Nanobody substitutions against an orphan protein from Alteromonadales

The target was an orphan protein from Alteromonadales: MQRLLLVLALLFMGAGSAAAHQLKASITTILFNQRTHNIEVMQRYYLHDAEHAVKEFINPKADIVGNEKTRQQFSDYVLKNFQIARLDGTEIPLKTVGYEVDGPHFWVYQEVPIPTAMKGVKVRQKALQDLWPDQVNLVNVERAGDIQSVEFHEKDNWLAISF

The starting nanobody, numbered sequentially rather than by an antibody scheme, was: DVQLVESGGGLVQAGGSLRLSCAASGFTSRSDPWYWGRQAPGKGREWVSDIDSAEGFLYYASSVKGRFTISRDNAKNTLYLQMNNLKPEDTALYYCVKREFSGGSFRKVWGQGTQVTVSS

The predicted pose of the binder on its target:
């Protein structure tokens, strides 16, 4: 004489939390290339974050893998949300060289001739922070073999890197 | 000019460990993105792990998280992948990739790879 204990299997359904793919980070490398005499910028975003941004702001049916216009739209968004300037605040206008999808990432490539007599650079990296306030944008500045790194959080605007 | 050379692959029993190295030479930039990928027999290429140049962010594919550890030695210009608790499904050619953007051109530079074989 003893009761059979029924064990209820608890099914845990994560409500939309497959979002491990939605890490809120980007990486930007700024190279002061003395051989080419250009500032050369390479930016990496998670591919599905890039697609979400175009869906949210521009076209709810965006398809970043299948549609060239979607890729161009994200590249244009990046150009609007990433700037560099002289320490005196004079903006240095970047030009987009290209962009591409590769694996889980979206890449943007930009460049501009190095202005004369720079003693540092101001950087503004706001990309995806209008969509996700917890987005962290890492920027690495390389010049003459030295690398300096700065994290951009939502509260940041222009940050200065001295040479 | 530019070169990536992987090493440290081999045959290992399930549950074992290996440490891979990728030595870089000839690159203009030390901050260009640098990562590990792999290709299992009959499968497409899979991104495995990357590390930013400031070592602030470490990124892993879900299939290897908790078992693999990426690191870099900037003085030796070498990228590492410590692989623990290896499984037969980790059997693949492991390769490193650096992106290069210079002079208005962007490309990927590949190593030839190092074979990892995990026996059950």
């Amino acid at each position: 004489m003893q009761r059979l204990l029924l064990v209820l299997a608890l099914l845990f359904m994560g409500a939309g939390s497959a979002a491990a793919h939605q890490l809120k980070a980007s990486i930007t490398t700024i190279l002061f290339n003395q051989r080419t005499h250009n500032i050369e910028v390479m930016q990496r975003y998670y591919l599905h974050d890039a697609e979400h941004a175009v869906k949210e702001f521009i076209n709810p049916k965006a398809d970043i893998v299948g549609n060239e216009k979607t890729r161009q739209q994200f590249s244009d968004y990046v150009l609007k949300n990433f700037q560099i300037a002289r320490l005196d605040g004079t903006e240095i206008p970047l030009k987009t060289v290209g962009y591409e999808v590769d694996g889980p990432h979206f890449w943007v490539y930009q460049e501009v001739p190095i202005p004369t007599a720079m003693k540092g650079v101001k950087v503004r990296q706001k990309a995806l922070q209008d969509l996700w306030p917890d987005q962290v944008n890492l920027v690495n500045v390389e010049r003459a073999g030295d690398i300096q790194s700065v994290e951009f959080h939502e509260k940041d605007n222009w940050l200065a890197i001295s040479f | 000019d530019v070169q990536l050379v992987e090493s440290g692959g081999g045959l290992v029993q399930a549950g074992g460990s290996l440490r891979l190295s990728c030595a870089a030479s000839g690159f203009t930039s030390r901050s260009d993105p640098w990562y590990w990928g792999r290709q299992a027999p009959g499968k497409g290429r899979e991104w495995v792990s990357d590390i930013d140049s400031a070592e602030g962010f470490l990124y892993y594919a879900s299939s290897v998280k908790g078992r693999f550890t990426i690191s870099r030695d900037n003085a030796k210009n070498t990228l590492y992948l410590q692989m623990n608790n290896l499984k037969p499904e980790d059997t693949a050619l492991y390769y490193c990739v650096k992106r290069e953007f210079s002079g208005g051109s962007f490309r990927k530079v590949w190593g030839q790879g190092t074979q990892v074989t995990v026996s059950s």

Every structure and outcome here was computed, not measured in a lab.

In trial 1, in the presence of Arg30Lys/Pro33Phe, predicted binding appeared enhanced. In CDR1, Pro33 had touched only target Met42 and Trp107, whereas the larger Phe33 also reached target Ile27, Thr29 and Arg44. Lys30 kept the backbone hydrogen bond to target Glu142, added one to the backbone of target Gly145 and lay against target Ile147. Fuller coverage of a largely nonpolar patch may have helped, although the two effects were not separated. This variant became the current lead.

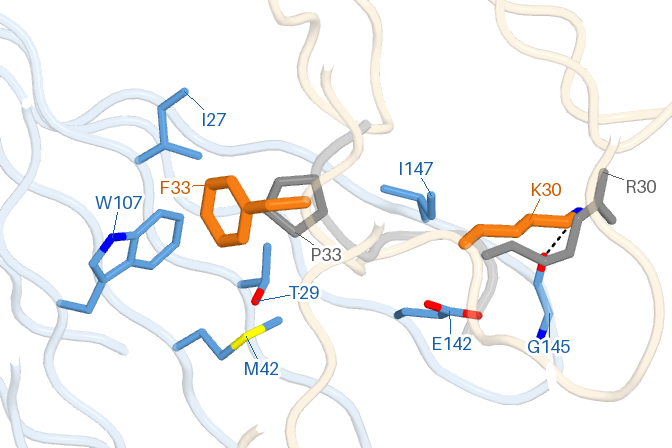
Arg30Lys/Pro33Phe near target Ile27, Met42, Trp107 and Glu142, with old side chains gray, new ones orange and target residues blue. Dashes in these pictures mark polar contacts in a single prediction; only those that persist from model to model count as bonds in the text.

Trial 2 tested Asp52Asn/Phe106Met, for which computed binding was essentially unaltered. In CDR2, Asn52 kept the aspartate's hydrogen bond to target Asn140 and contact with Ile27 but lost Leu138, suggesting that the charge was dispensable. In CDR3, Met106 retained target Tyr109 while giving up Val97 and Glu100. The current lead stayed.

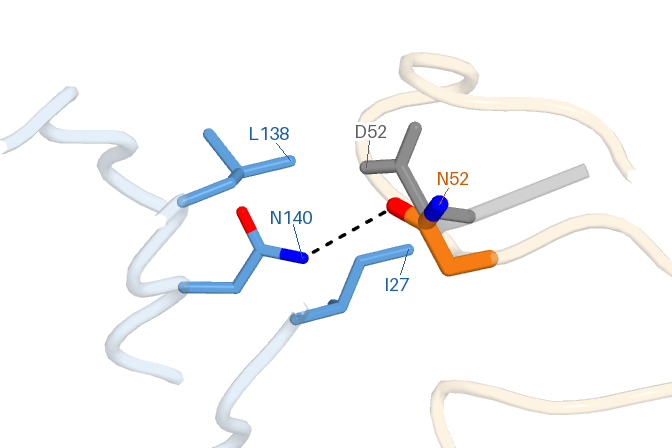
Asp52Asn beside target Ile27, Leu138 and Asn140.

Trial 3 changed the binder by Phe101Asn/Phe106Tyr, and the predicted outcome was a decline. In CDR3, Phe101 had spread across the target strands carrying Glu40 to Met42, Val97 and Tyr109 to Glu111. Asn101 touched only target Leu31, Glu40 and Met42, with a hydrogen bond to the Glu40 backbone. Tyr106 bonded to the backbone of target Val41 and Gln110, but the new polar contacts apparently could not replace the lost nonpolar surface. Neither substitution was kept.

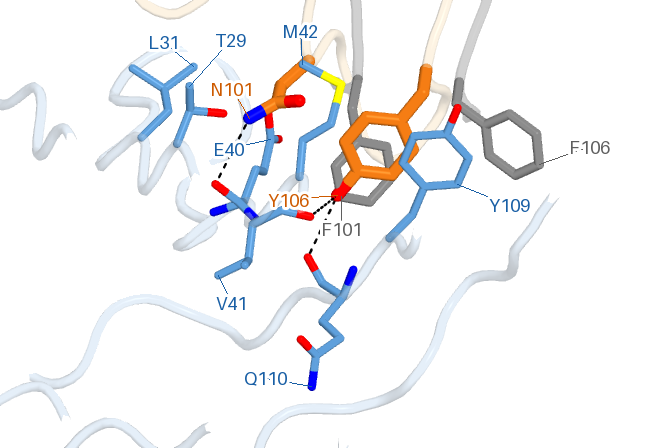
Phe101Asn/Phe106Tyr among target Glu40, Val41, Met42, Tyr109 and Gln110.

For Tyr35Phe/Lys108Thr, in trial 4, predicted affinity fell far below the current lead's. Lys108 in CDR3 had formed a salt bridge with target Asp102, which the short, neutral threonine only grazed. Tyr35 in CDR1 had brushed the same aspartate, and Phe35 made no lasting contact. Losing the charge pair was a plausible cause, even though binder Arg45 picked up a bridge to that aspartate. The pair was dropped.

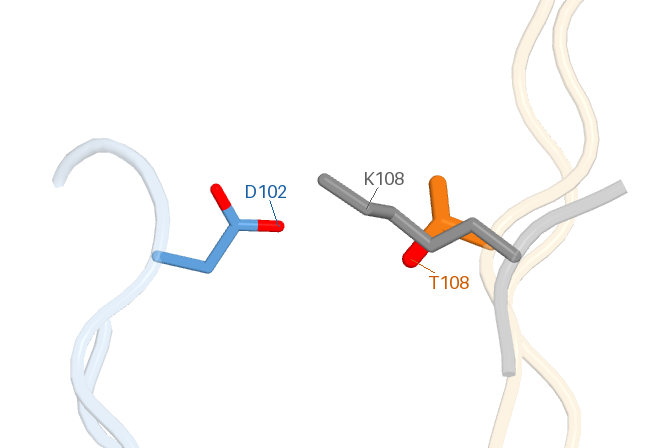
Lys108Thr beside target Asp102.

The Arg99Lys/Phe101Ile variant of trial 5 was built from the current lead and was modelled as the stronger binder. Like the arginine, Lys99 in CDR3 formed salt bridges with target Glu100 and Asp102 and a hydrogen bond to Tyr109. Its chain now rested against target Met42 and Tyr109 as well as Trp107. Ile101 kept only target Glu40, Met42 and Tyr109 from the phenylalanine's wider footprint, so a better fit at binder position 99 may have mattered more than breadth. Both substitutions were carried forward.

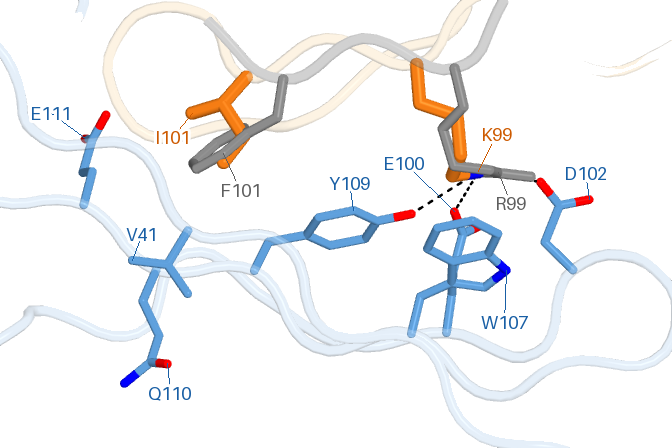
Arg99Lys/Phe101Ile with target Glu100, Asp102, Trp107 and Tyr109.

When the binder took on Phe27Tyr/Glu55Ser/Phe57Tyr in trial 6, its engagement was expected to be enhanced. In CDR2, Glu55 had made no stable contact, while the smaller Ser55 met target Leu138. Tyr57 kept the ring's contacts with target Ala25 and Ile27, added Leu138 and hydrogen-bonded to Glu151. Tyr27 in CDR1 lay against target Asn33 and Arg35 as before, so the visible gains were in CDR2. All three entered the current lead.

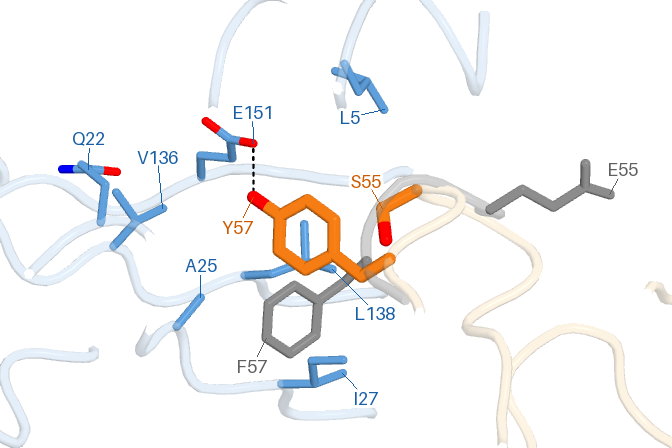
Glu55Ser/Phe57Tyr near target Ala25, Ile27, Leu138 and Glu151.

With Asp50Glu/Tyr57Lys/Phe106Leu present in trial 7, predicted binding appeared greatly diminished. Glu50 in CDR2 preserved the salt bridge to target Arg44. Lys57, however, lost all the tyrosine's contacts, and Leu106 held only target Tyr109 where Phe106 had also covered Val97, Gly98 and Glu100. Removing rings from two separate patches probably contributed. The variant was set aside.

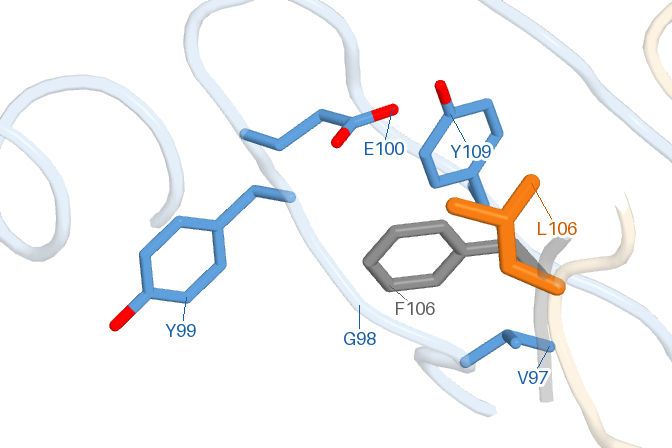
Phe106Leu against target Val97, Gly98, Glu100 and Tyr109.

For Ser29Arg/Lys99Met/Gly104Lys, in trial 8, computed binding was weaker. Uncharged Met99 lost the salt bridges to target Glu100 and Asp102 and the hydrogen bond to Tyr109, retaining only Trp107. Lys104 in CDR3 gave up the glycine's backbone hydrogen bond to target Glu111. A new salt bridge from Arg29 in CDR1 to target Glu40 seemingly did not compensate, and the current lead stood.

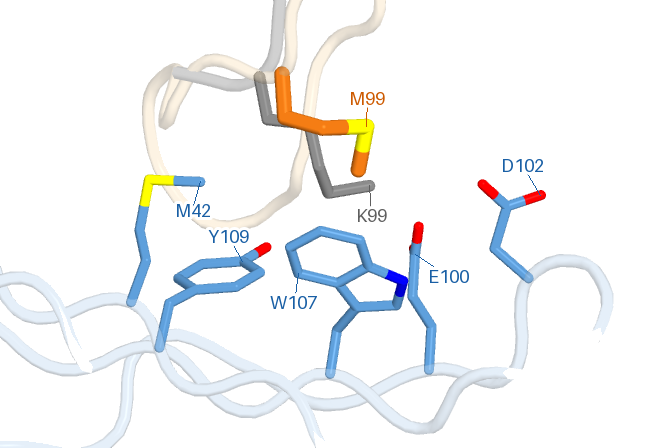
Lys99Met among target Met42, Glu100, Asp102, Trp107 and Tyr109.

The change in trial 9 was Gly104Tyr/Phe106Leu, and the modelled result was a decline. Tyr104 leaned on target Glu111 but lost the backbone hydrogen bond to it, perhaps because that bond relied on glycine's flexibility. Leu106 again reached only target Tyr109. Neither was retained.

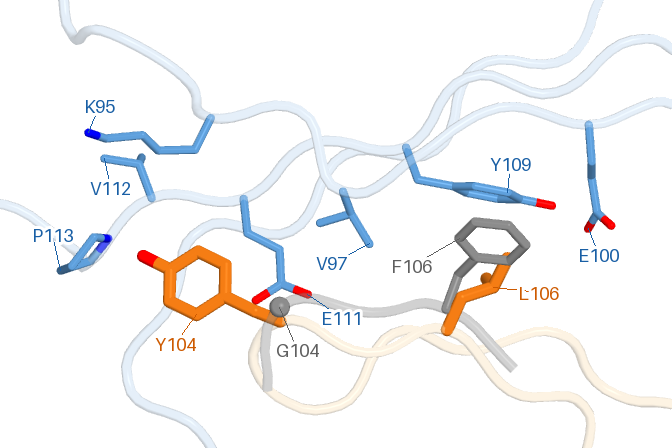
Gly104Tyr/Phe106Leu near target Val97, Glu100, Tyr109 and Glu111.

For Ser29Val/Tyr57Phe, in trial 10, predicted affinity showed no real departure from the current lead. Val29 touched target Leu31, as the serine had. Phe57 lost the hydrogen bond to target Glu151 and shifted from Ala25, Ile27 and Leu138 to Lys24. The contacts did not explain why this cost so little. The current lead was unchanged.

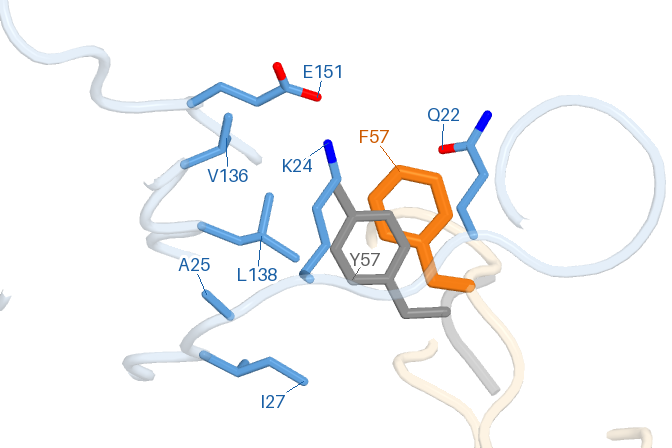
Tyr57Phe with target Lys24, Ala25, Ile27, Leu138 and Glu151.

Trial 11 built the Phe33Ser/Tyr59Pro variant, which was predicted to be the weaker binder. Small, polar Ser33 kept target Trp107 but no longer reached Ile27, Thr29, Met42 or Arg44. In CDR2, Pro59 touched target His105 in place of Pro104. Uncovering the patch beneath the ring was a likely cost, though proline may also have strained the backbone. Both were discarded.

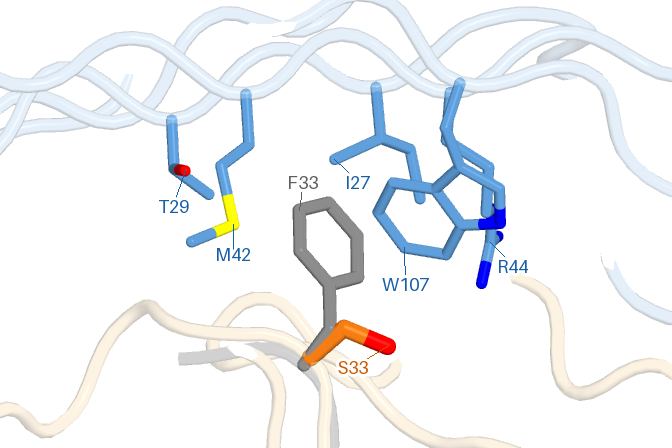
Phe33Ser over target Ile27, Thr29, Met42, Arg44 and Trp107.

Once the binder took on Lys30Arg/Phe106Tyr in trial 12, its engagement was expected to be preserved. Arg30 lost the hydrogen bond to target Gly145 but kept Glu142 and Ile147. Tyr106 covered the same target residues as phenylalanine, suggesting that either ring suited this surface. The current lead remained.

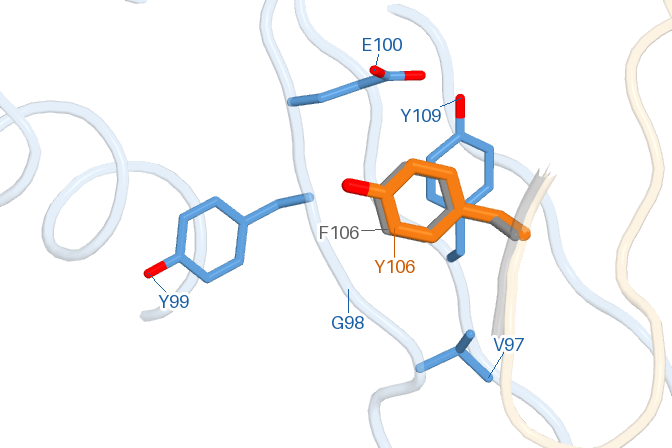
Phe106Tyr against target Val97, Gly98, Glu100 and Tyr109.

In trial 13, in the presence of Tyr27Phe/Ile101Phe, modelled binding appeared unaffected. Phe27 kept target Arg35 but lost Asn33. Phe101 regained target Val41, Val97, Gln110 and Glu111, while binder Lys99 stopped resting against target Met42 and Tyr109. These gains and losses may have cancelled, and the pair was not adopted.

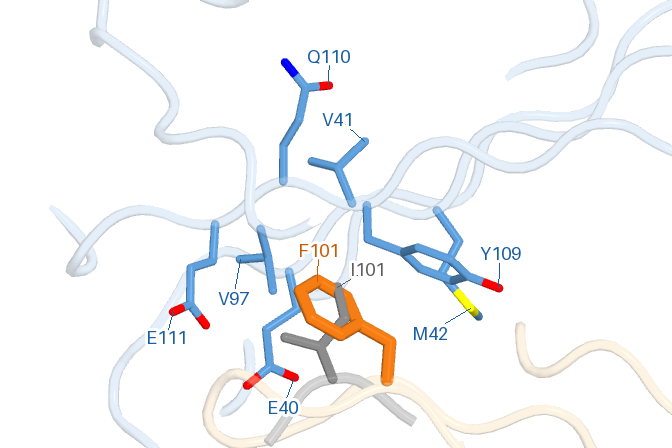
Ile101Phe among target Glu40, Met42, Val97, Tyr109 and Glu111.

Trial 14 tested Tyr59Phe/Ile101Trp, for which computed binding was weaker. Phe59 touched target Ile27 instead of Pro104. Trp101 added target Val97 and Glu111 to the isoleucine's contacts, but binder Lys99 lost target Met42 and binder Phe106 lost target Val97. The bulky indole may have crowded its neighbors, although its effect was not isolated. The current lead was kept.

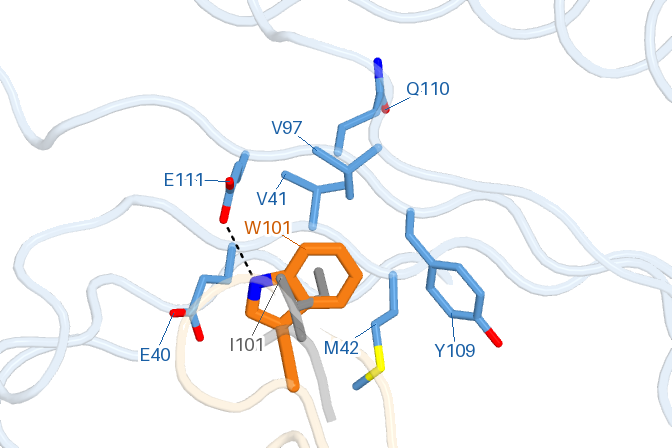
Ile101Trp among target Glu40, Met42, Val97, Tyr109 and Glu111.

Trial 15 changed the binder by Ser31Val/Tyr35Arg/Phe106Leu, and predicted binding declined. In CDR1, Val31 gained contact with target Leu31, Asn140 and Ile147 but, lacking a hydroxyl, lost the side-chain hydrogen bond to Glu142. Arg35 formed a salt bridge with target Asp102, while framework Trp47 of the binder lost target Asp102, Gly103 and Trp107. Leu106 once more held only target Tyr109. The losses apparently outweighed the gains, and nothing was carried forward.

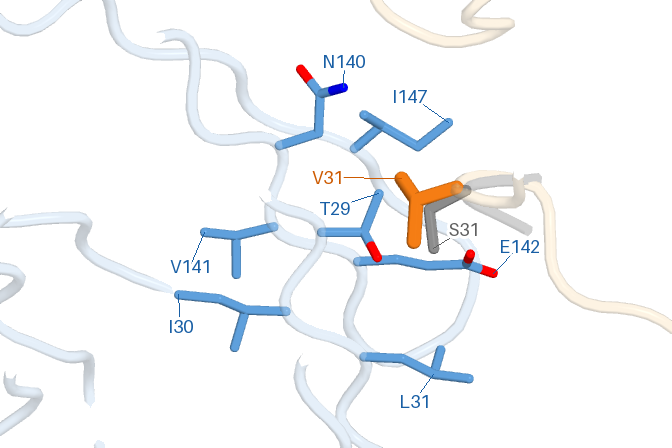
Ser31Val near target Thr29, Leu31, Asn140, Glu142 and Ile147.

For Tyr27Phe/Tyr57Phe/Ile101Phe, in trial 16, predicted affinity was about level with the current lead. Phe27 and Phe101 behaved as in trial 13. Phe57 lost the bond to target Glu151 but this time stayed on Ala25, Ile27 and Leu138 and added Leu23, again suggesting that the hydroxyl was optional. The current lead stayed.

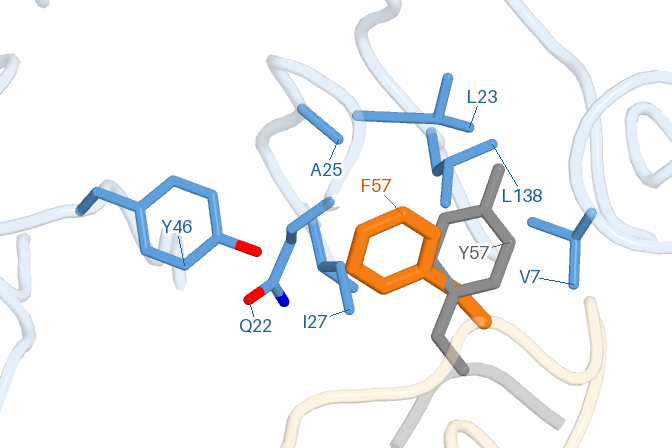
Tyr57Phe beside target Leu23, Ala25, Ile27 and Leu138.

The Ser55Thr/Ile101Asn variant of trial 17 was modelled as the weaker binder. Thr55 touched target Leu138 just as serine had. Asn101 hydrogen-bonded to the backbone of target Val41 and Gln110 but lost Tyr109. As in trial 3, such bonds may not have repaid the cost of burying a polar amide. The substitutions were dropped.

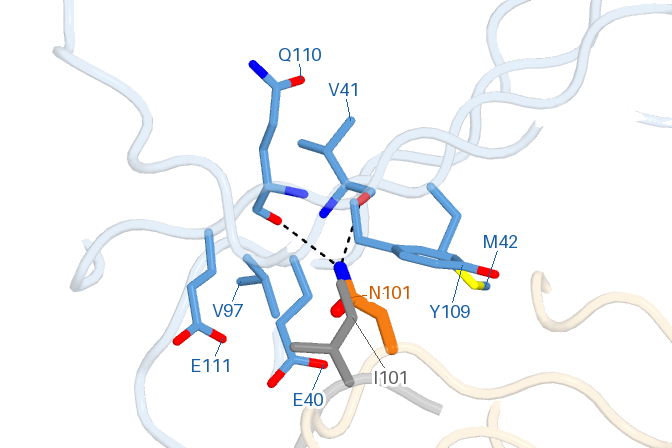
Ile101Asn among target Glu40, Val41, Met42, Tyr109 and Gln110.

The best design overall was the one from trial 6, carrying Phe27Tyr/Arg30Lys/Pro33Phe/Glu55Ser/Phe57Tyr/Arg99Lys/Phe101Ile. It was predicted to bind far better than the starting nanobody, with a confidently modelled interface. Its sequence was: DVQLVESGGGLVQAGGSLRLSCAASGYTSKSDFWYWGRQAPGKGREWVSDIDSASGYLYYASSVKGRFTISRDNAKNTLYLQMNNLKPEDTALYYCVKKEISGGSFRKVWGQGTQVTVSS

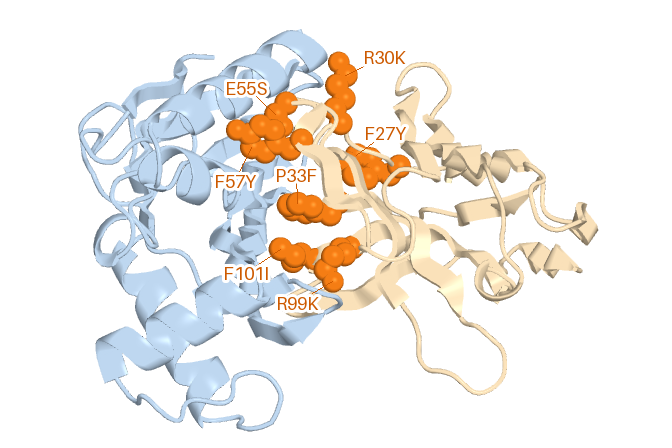
The whole final complex, with the target pale blue, the binder pale orange and side chains that differ from the start as orange spheres.

The predictions favored a binder that covered the target's strands with nonpolar side chains. Binder Phe33 suited the patch around target Ile27, Met42 and Trp107. Isoleucine or phenylalanine at binder position 101 suited target Met42 and Tyr109. Phenylalanine or tyrosine served at binder position 57, near target Ala25 and Leu138, and at binder position 106, over target Val97 and Tyr109.

They also favored positive charge at binder positions 99 and 108, facing target Glu100 and Asp102, with lysine at both in the best design. Binder Ser31 and Gly104 supplied hydrogen bonds to target Glu142 and Glu111, respectively. Binder Asp50 paired with target Arg44, and binder Trp47, never substituted, covered target Asp102 to His105. Conservative exchanges at binder positions 27, 30 and 52 were tolerated.

Because substitutions always came in groups, the things to avoid were inferences. The predictions disfavored binders that lost the charge at 99 or 108, had a small residue at 33, replaced Gly104, put lysine at 57, or placed asparagine or tryptophan at 101. Every variant with Leu106 also fared worse, although Met106 shed similar contacts without an evident penalty, so the accompanying substitutions may have been responsible. New salt bridges elsewhere did not rescue the predicted binding of variants that gave up the existing ones.